# Fitting an antibody to a helix-turn-helix protein

How can an antibody cover a surface where oily and aromatic side chains lie among charged ones? It has to shield the nonpolar groups from water while finding partners for any polar groups it buries. Here the surface is a largely helical site on a helix-turn-helix DNA binding domain protein, and the binder is an antibody Fv. All structures and binding effects come from computation, not experiment.

Target sequence: MSNRYYEPYSTELAADYKVPVETVDDSIDSALTEAALEDGWNGIPDLSDKVWNRIGSDVENRVIAAAREVTEELVIA

Starting design: VH: EVQLVQSGAEVKKPGASVKVSCKASGYSILLTATHWVRQAPGQGLEWIGYIFLLVGSTTYARKFQGRVTMTADTSTSTVYMELSSLRSEDTAVYYCARLGSGDFLAIAYWGQGTLVTVSS VL: DVQVTQSPSSLSASVGDRVTITCRSSQSIIDSYGSSSLSWYLHKPGKAPQLLIYEASRRASGVPDRFSGSGSGTDFTLTISSLQPEDFATYYCQQSYGGVYTFGQGTKVEIK

Predicted complex (target, then binder):
């Protein structure tokens, strides 16, 4: 994942969900890495629309979870 | 709660263009493709294409290549489909839609539809 | 593009009947994960389409047990085991192989 073509959107997602940009980037990198491992990747994979749809869903779930954790810390503190 | 809300009905003359909007809520249009499907009166469903920002991709059905453009305004969570050089056969209800979550390639969520009428 | 063809184009049936609709693709639509990229939809005038079946045989959430899908590769079937009054509608199969989505021409199920 040497080309981060999604990077222009990381800042916008971070603002939308009120999380650090690093959290979004980490979520995307983790979802891409997990998809590569699950699909038996032997190089640069030609990922299908099915896998890309799963990656998008996984990223959104990770970012939502992170946003909830931040909110809970503010309430407790 | 996933919701897609489209702009209102349009009446156009042949040769004009139409731009239909689709406002999404309950999910990110950056992370999920937005599809467009139409149905002309008395006809079946017809897939037009999709825009998928995460992938950096737009894909159009061959029939619509050169006449359709899909764009997005991420700040308003809105996707647009513009169809140019309109003909009477383009009269149809136009739907925006998205796939179900996960590795699931079926259209699970649909907008309410936008009637576009092309009449001379 | 992959073509899908439904049969029949229309049928007449009574409440309680078993209904079978077929869909045939112009080539195999099995993806690299072994799943067939075929979905079935119900469509009534004035309403958005409703997903019934995905991956050839998996029922979408909230869809009654009387709807079932079968087949793999090129030949697919939607079965309604006992037709109900709300099932009179037009049914579409749809393939999504290779990132291109194609609907069949539809099968209209009418009351006899």
């Amino acid at each position: 994942m040497s080309n981060r073509y999604y990077e222009p959107y990381s800042t916008e997602l971070a603002a939308d969900y009120k999380v650090p940009v690093e959290t979004v980037d980490d979520s995307i990198d983790s979802a891409l890495t997990e998809a590569a491992l699950e699909d038996g990747w032997n190089g640069i994979p030609d990922l299908s629309d099915k896998v890309w749809n799963r990656i998008g869903s996984d990223v959104e779930n990770r970012v939502i979870a992170a946003a909830r954790e931040v909110t809970e810390e503010l309430v407790i503190a | 709660e996933v919701q897609l809300v489209q702009s209102g009905a349009e009446v156009k003359k042949p040769g004009a263009s139409v731009k239909v909007s689709c406002k999404a809520s309950g999910y990110s249009i950056l992370l999920t493709a937005t599809h467009w499907v139409r149905q002309a009166p008395g006809q079946g469903l017809e897939w037009i294409g999709y825009i998928f920002l995460l992938v950096g991709s737009t894909t159009y059905a061959r029939k619509f290549q050169g006449r359709v453009t899909m764009t997005a305004d991420t700040s308003t969570s809105t996707v647009y489909m513009e169809l140019s050089s309109l003909r009477s056969e383009d009269t149809a209800v136009y739907y925006c839609a998205r796939l179900g979550s996960g590795d699931f390639l079926a259209i699970a969520y649909w907008g309410q539809g936008t009637l576009v009428t092309v009449s001379s | 593009d992959v073509q899908v063809t439904q049969s029949p184009s229309s049928l007449s049936a009574s409440v309680g009947d078993r209904v079978t609709i077929t869909c045939r693709s112009s080539q195999s639509i099995i993806d690299s994960y072994g799943s067939s990229s075929l979905s079935w939809y119900l469509h009534k005038p004035g309403k958005a389409p409703q997903l019934l079946i995905y991956e050839a045989s998996r029922r979408a959430s909230g869809v009654p047990d009387r709807f079932s899908g079968s087949g793999s590769g090129t030949d697919f079937t939607l079965t309604i085991s006992s037709l109900q009054p709300e099932d009179f509608a037009t049914y579409y199969c749809q393939q999504s192989y290779g990132g291109v989505y194609t609907f069949g021409q539809g099968t209209k199920v009418e009351i006899k």

Numbering is sequential along each chain. Binder residues are marked heavy or light, and unmarked residues belong to the target. Each variant is built from and compared with the incumbent, the best design so far.

## Heavy L31->Y

In CDR-H1, heavy L31 rests against target L13, G56, V59 and E60. What happens with tyrosine there?

Predicted binding is weaker. No reliable pose emerges, but a rigid ring may fit poorly among these helical residues.

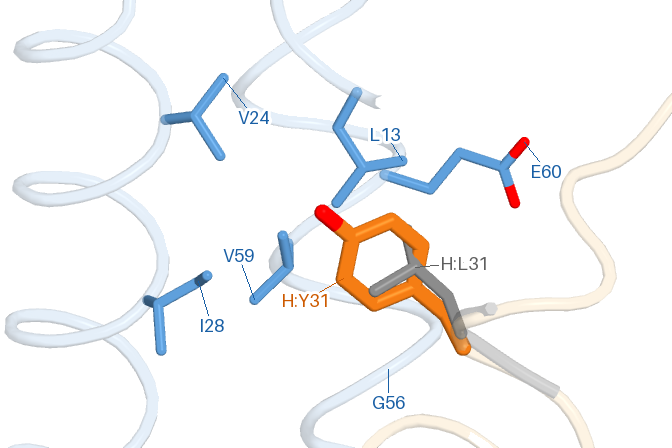
Heavy L31->Y is overlaid on the earlier pose, old side chain gray and new orange, with target residues including L13, G56, V59 and E60 in blue. These views use one predicted model apiece and draw its polar contacts as dashes; only those that persist from model to model count as bonds in the text.

## Heavy L31->M + heavy L99->H

What if methionine takes that same spot, while histidine replaces heavy L99, which touches target N53 from CDR-H3?

The pair is predicted to be harmful. The binding geometry is uncertain, and either leucine's replacement could be responsible.

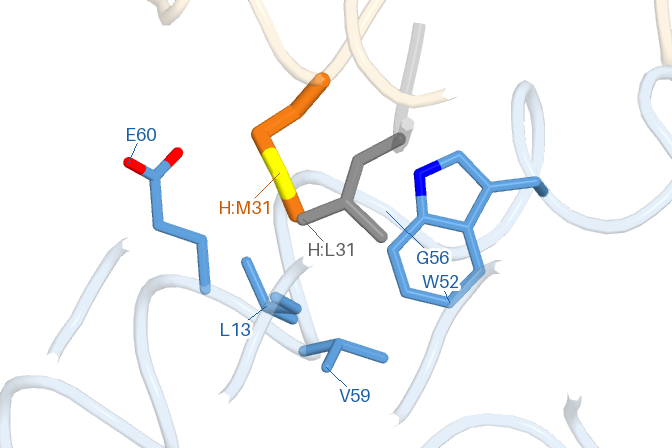
Heavy L31->M is shown with target L13, W52, G56, V59 and E60.

## Light E55->Q

Light E55 in CDR-L2 forms a salt bridge with target K50. How does its neutral counterpart compare?

This variant is less likely to bind, by the model. It has no dependable pose, but glutamine is close to glutamate in size, which points to the lost charge.

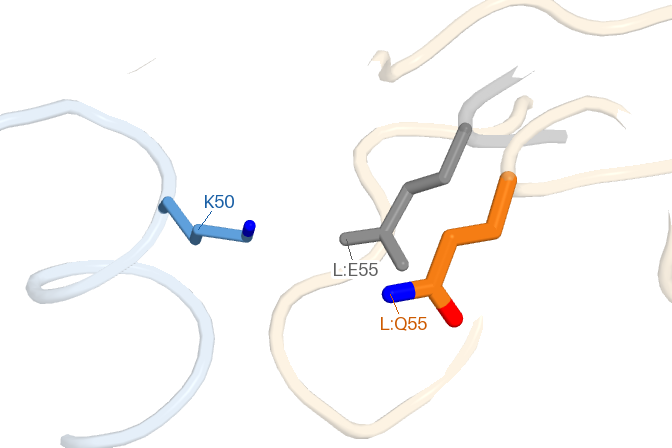
Light E55->Q appears beside target K50.

## Heavy G100->I

The backbone of heavy G100 in CDR-H3 hydrogen-bonds to target N53. What does adding a branched side chain do?

The antibody is predicted to bind more weakly, and its placement is unclear. Isoleucine may disfavor a loop shape that glycine allows.

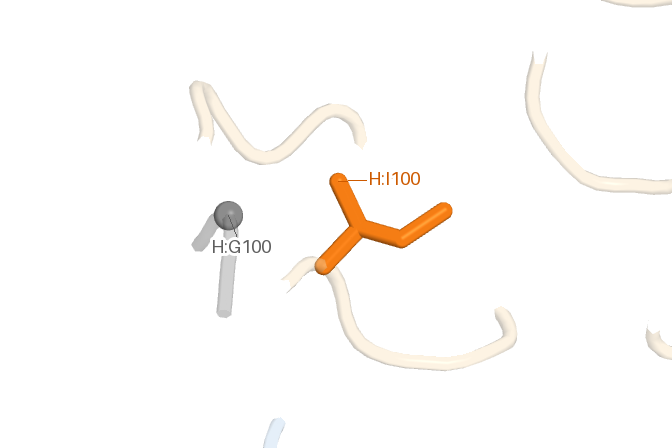
Heavy G100->I is overlaid on the earlier pose, with no target residue near enough to draw.

## Heavy L30->I

Heavy L30 in CDR-H1 lies against target Y9 and L13. Does switching to its isomer matter?

The edit is predicted to be helpful, and this variant becomes the incumbent. Isoleucine keeps both partners, while heavy S28 gains contact with Y17 and framework residue heavy T74 stops packing against E12. Branching nearer the backbone may seat the loop more favorably.

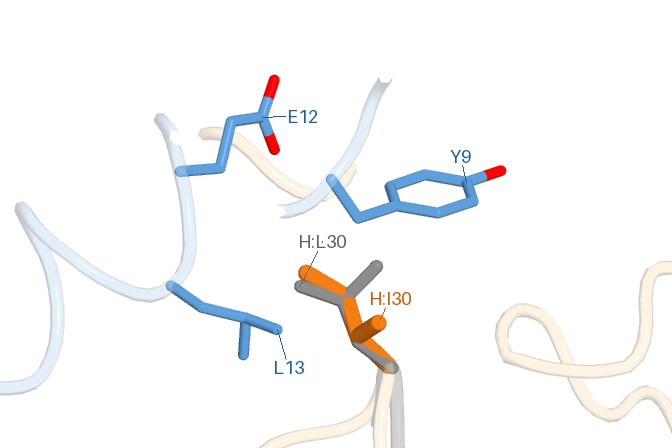
Heavy L30->I is shown with target Y9, E12 and L13.

## Heavy L31->D + heavy D103->Q

Heavy L31 sits by target L13 and V59, and heavy D103 in CDR-H3 touches K50 and R54. What if the first gains a negative charge and the second loses one?

Predicted binding is far weaker, with no trustworthy pose. Burying aspartate near E60 is probably costly, as may be removing an acid beside basic residues, but the effects cannot be separated.

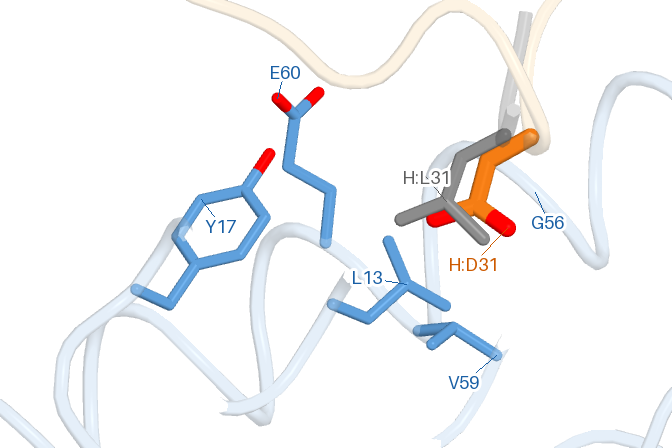
Heavy L31->D is overlaid on the earlier pose among target L13, Y17, G56, V59 and E60.

## Heavy T32->Y

Heavy T32 in CDR-H1 has no consistent partner on the target. How does the longer tyrosine fare?

It is expected to make a much weaker binder. No settled pose is available to explain why, though the ring may be hard to accommodate in this design.

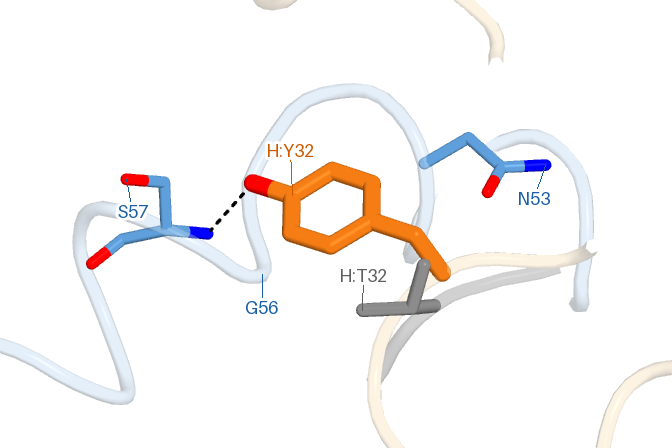
Heavy T32->Y appears with target N53, G56 and S57.

## Heavy S28->W + light G99->H

Heavy S28 in CDR-H1 touches target Y17 and hydrogen-bonds to E60 through backbone, while light G99 in CDR-L3 grazes D49. What comes of enlarging both?

The variant is predicted to bind more weakly. Tryptophan meets E12, L13 and D16, hydrogen-bonding to the last, while histidine bonds to D49 and heavy T32 to N53. However, the serine's contacts disappear and heavy L31 loses L13, which may outweigh the gains.

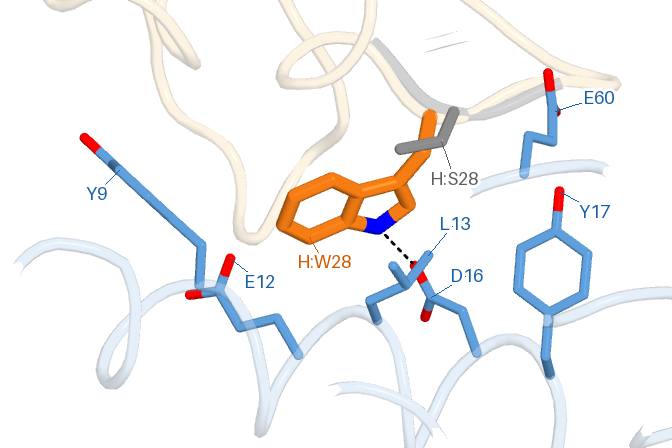
Heavy S28->W is shown with target E12, L13, D16, Y17 and E60.

## Heavy L31->Y + heavy D103->M

What happens when tyrosine replaces heavy L31, beside target L13 and V59, and methionine replaces heavy D103, beside K50 and R54?

By the model, this variant is far less likely to bind. Its pose is unresolved. Losing the acid may compound the tyrosine's earlier penalty, although the incumbent has also changed since then.

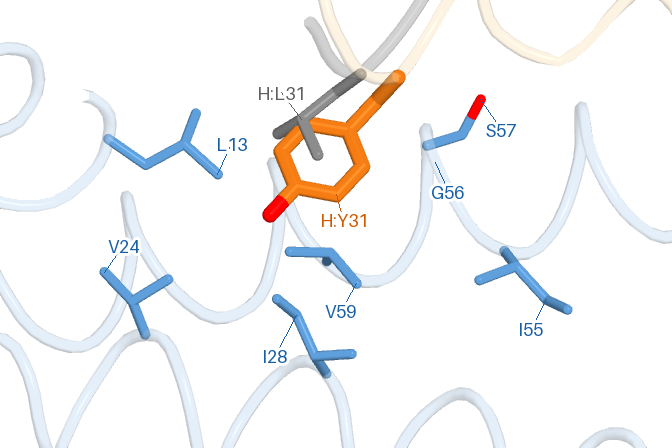
Heavy L31->Y is overlaid on the earlier pose near target L13, V24, I28, G56 and V59.

## Heavy T32->Y + light Y33->D

Heavy T32 lacks a steady partner, whereas light Y33 in CDR-L1 hydrogen-bonds to target D39 and lies against D39, K50 and V51. How do tyrosine at the first and aspartate at the second combine?

Predicted binding is stronger, and both edits enter the incumbent. Heavy Y32 leans on E60 and hydrogen-bonds to it. Target K50 gains a salt bridge from light D33 and a hydrogen bond from light S35.

Since heavy T32->Y alone is predicted to be very harmful, context matters. A firmer hold on K50 may favor a pose that accommodates the ring, but the aspartate is not tested alone.

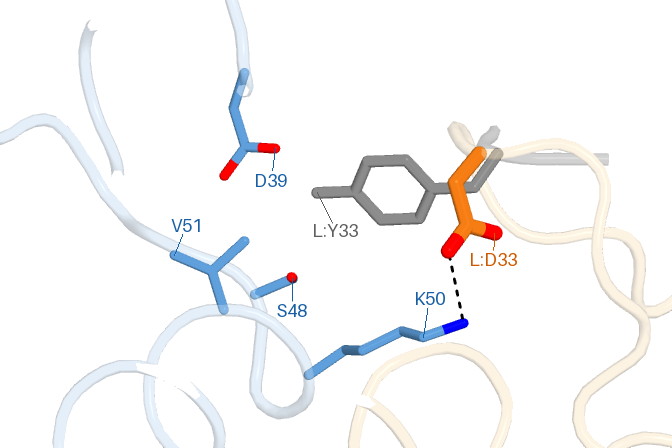
Light Y33->D appears with target D39, S48, K50 and V51.

## Heavy S28->T + heavy L99->Y

Heavy S28 contacts target Y17, and heavy L99 contacts N53. What is the effect of more bulk at each?

Together the edits are predicted to be harmful. Both partners remain, threonine adds L13, and some packing appears elsewhere. Yet heavy L54 leaves W52, and heavy G100 and heavy G102 lose their backbone hydrogen bonds to N53, suggesting a costly shift in CDR-H3.

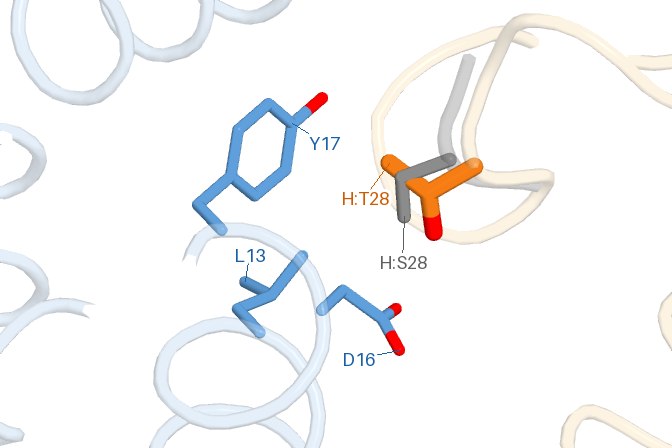
Heavy S28->T is shown with target L13, D16 and Y17.

## Heavy V55->K + light S35->Q

Heavy V55 in CDR-H2 rests on target W52, and light S35 in CDR-L1 hydrogen-bonds to K50. What do lysine and glutamine do in their places?

This variant is predicted to bind more tightly and becomes the incumbent. Heavy K55 keeps W52 and adds a salt bridge to D49, while light Q35 only brushes K50. Heavy L54 gains a backbone hydrogen bond to Y5, light D31 packs against K50, and heavy T74 trades its hydrogen bond to E12 for packing.

Lysine plausibly suits this spot because its hydrocarbon stem can cover the ring while its tip reaches the acid, though neither edit is isolated.

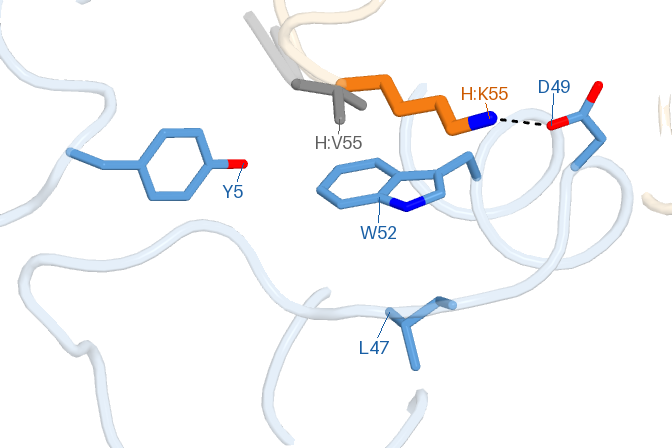
Heavy V55->K appears with target Y5, L47, D49 and W52.

## Heavy D103->L + heavy L105->T

In CDR-H3, heavy D103 touches target K50 and now forms a salt bridge with R54, while heavy L105 lies against D49 and K50. What if the first turns nonpolar and the second polar?

The pair is predicted to be harmless but no real help, so the incumbent stays. Leucine contacts K50, V51 and R54, threonine keeps D49 and K50, and light D31 loses its packing against K50. The new nonpolar contact may offset the missing salt bridge.

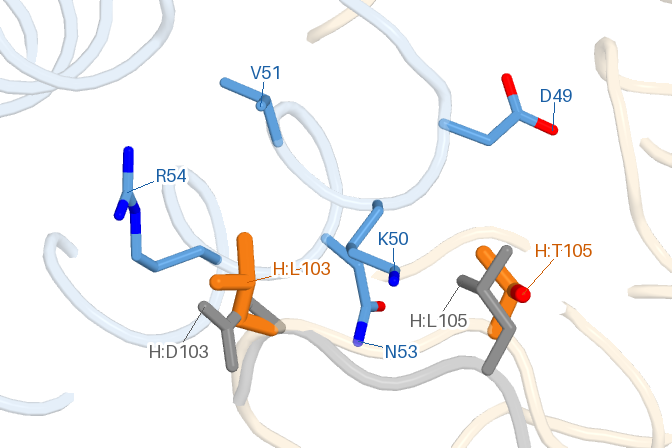
Heavy D103->L + heavy L105->T is shown with target D49, K50, V51, N53 and R54.

## Heavy K55->V + light D33->F

Heavy K55 covers target W52 and pairs with D49, while light D33 pairs with K50. How do hydrophobic replacements compare?

A far weaker binder is expected, and no convincing pose forms. Both salt bridges become impossible. Earlier incumbents carry that valine, so the phenylalanine or the combination may explain the size of the drop.

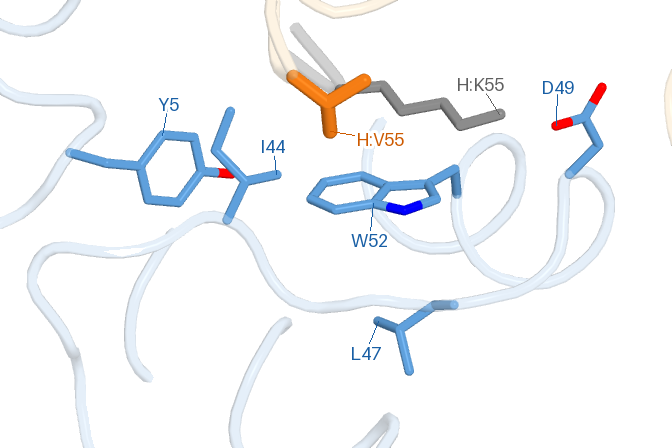
Heavy K55->V is overlaid on the earlier pose near target Y5, I44, L47, D49 and W52.

## Heavy L31->G + heavy G102->W

Heavy L31 now touches target L13, Y17, G56, V59 and E60, and heavy G102 in CDR-H3 makes backbone hydrogen bonds to N53 and S57. What follows from shrinking one and enlarging the other?

Predicted binding is much weaker. Glycine only skims G56, and heavy W102 keeps the bond to N53 but not S57. Packing also disappears between heavy S28 and Y17 and between light D31 and K50. Emptying the leucine's niche is a likely cause, though tryptophan may contribute.

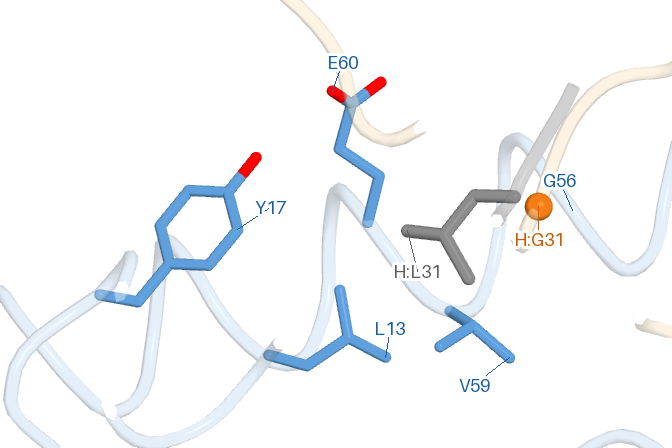
Heavy L31->G appears with target L13, Y17, G56, V59 and E60.

## Heavy L99->N

Heavy L99 sits against target N53. How does an asparagine fare opposite that asparagine?

The edit is predicted to be harmful. The new side chain hardly reaches N53. Heavy L54 gains I55, but heavy L31 loses Y17 and light D31 no longer packs against K50. Leucine's shape seems to matter more than matching polarity.

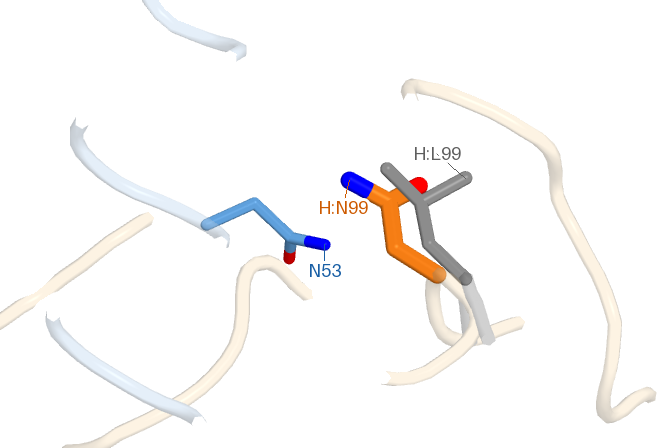
Heavy L99->N is shown beside target N53.

## What does this target want from a binder?

The best design carries heavy L30->I + heavy T32->Y + heavy V55->K + light Y33->D + light S35->Q. It is predicted to bind far more tightly than the start, with a confidently modelled interface.

Final design: VH: EVQLVQSGAEVKKPGASVKVSCKASGYSIILYATHWVRQAPGQGLEWIGYIFLLKGSTTYARKFQGRVTMTADTSTSTVYMELSSLRSEDTAVYYCARLGSGDFLAIAYWGQGTLVTVSS VL: DVQVTQSPSSLSASVGDRVTITCRSSQSIIDSDGQSSLSWYLHKPGKAPQLLIYEASRRASGVPDRFSGSGSGTDFTLTISSLQPEDFATYYCQQSYGGVYTFGQGTKVEIK

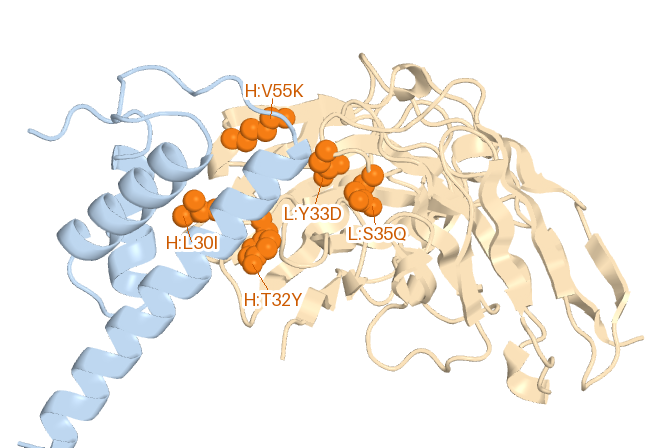
The whole final complex shows the target in pale blue, the binder in pale orange and side chains changed from the start as orange spheres.

The predictions favor branched nonpolar side chains at heavy I30 and heavy L31, covering the patch around target Y9, L13 and V59. Heavy F52 and heavy L54 cover W52, as does heavy K55, which also pairs with D49. Around target K50 they favor the acids light D31, light D33 and light E55. Heavy Y32 hydrogen-bonds to S57 and E60, but is favored only in designs that also carry light D33.

In CDR-H3, they favor heavy L99 against N53, with heavy G100 and heavy G102 supplying backbone hydrogen bonds. Heavy D103 and heavy L105 appear more tolerant, at least when changed together.

The predictions argue against replacing heavy L31, neutralizing the light-chain acids, or adding bulk that wins new contacts at the expense of existing packing and backbone bonds.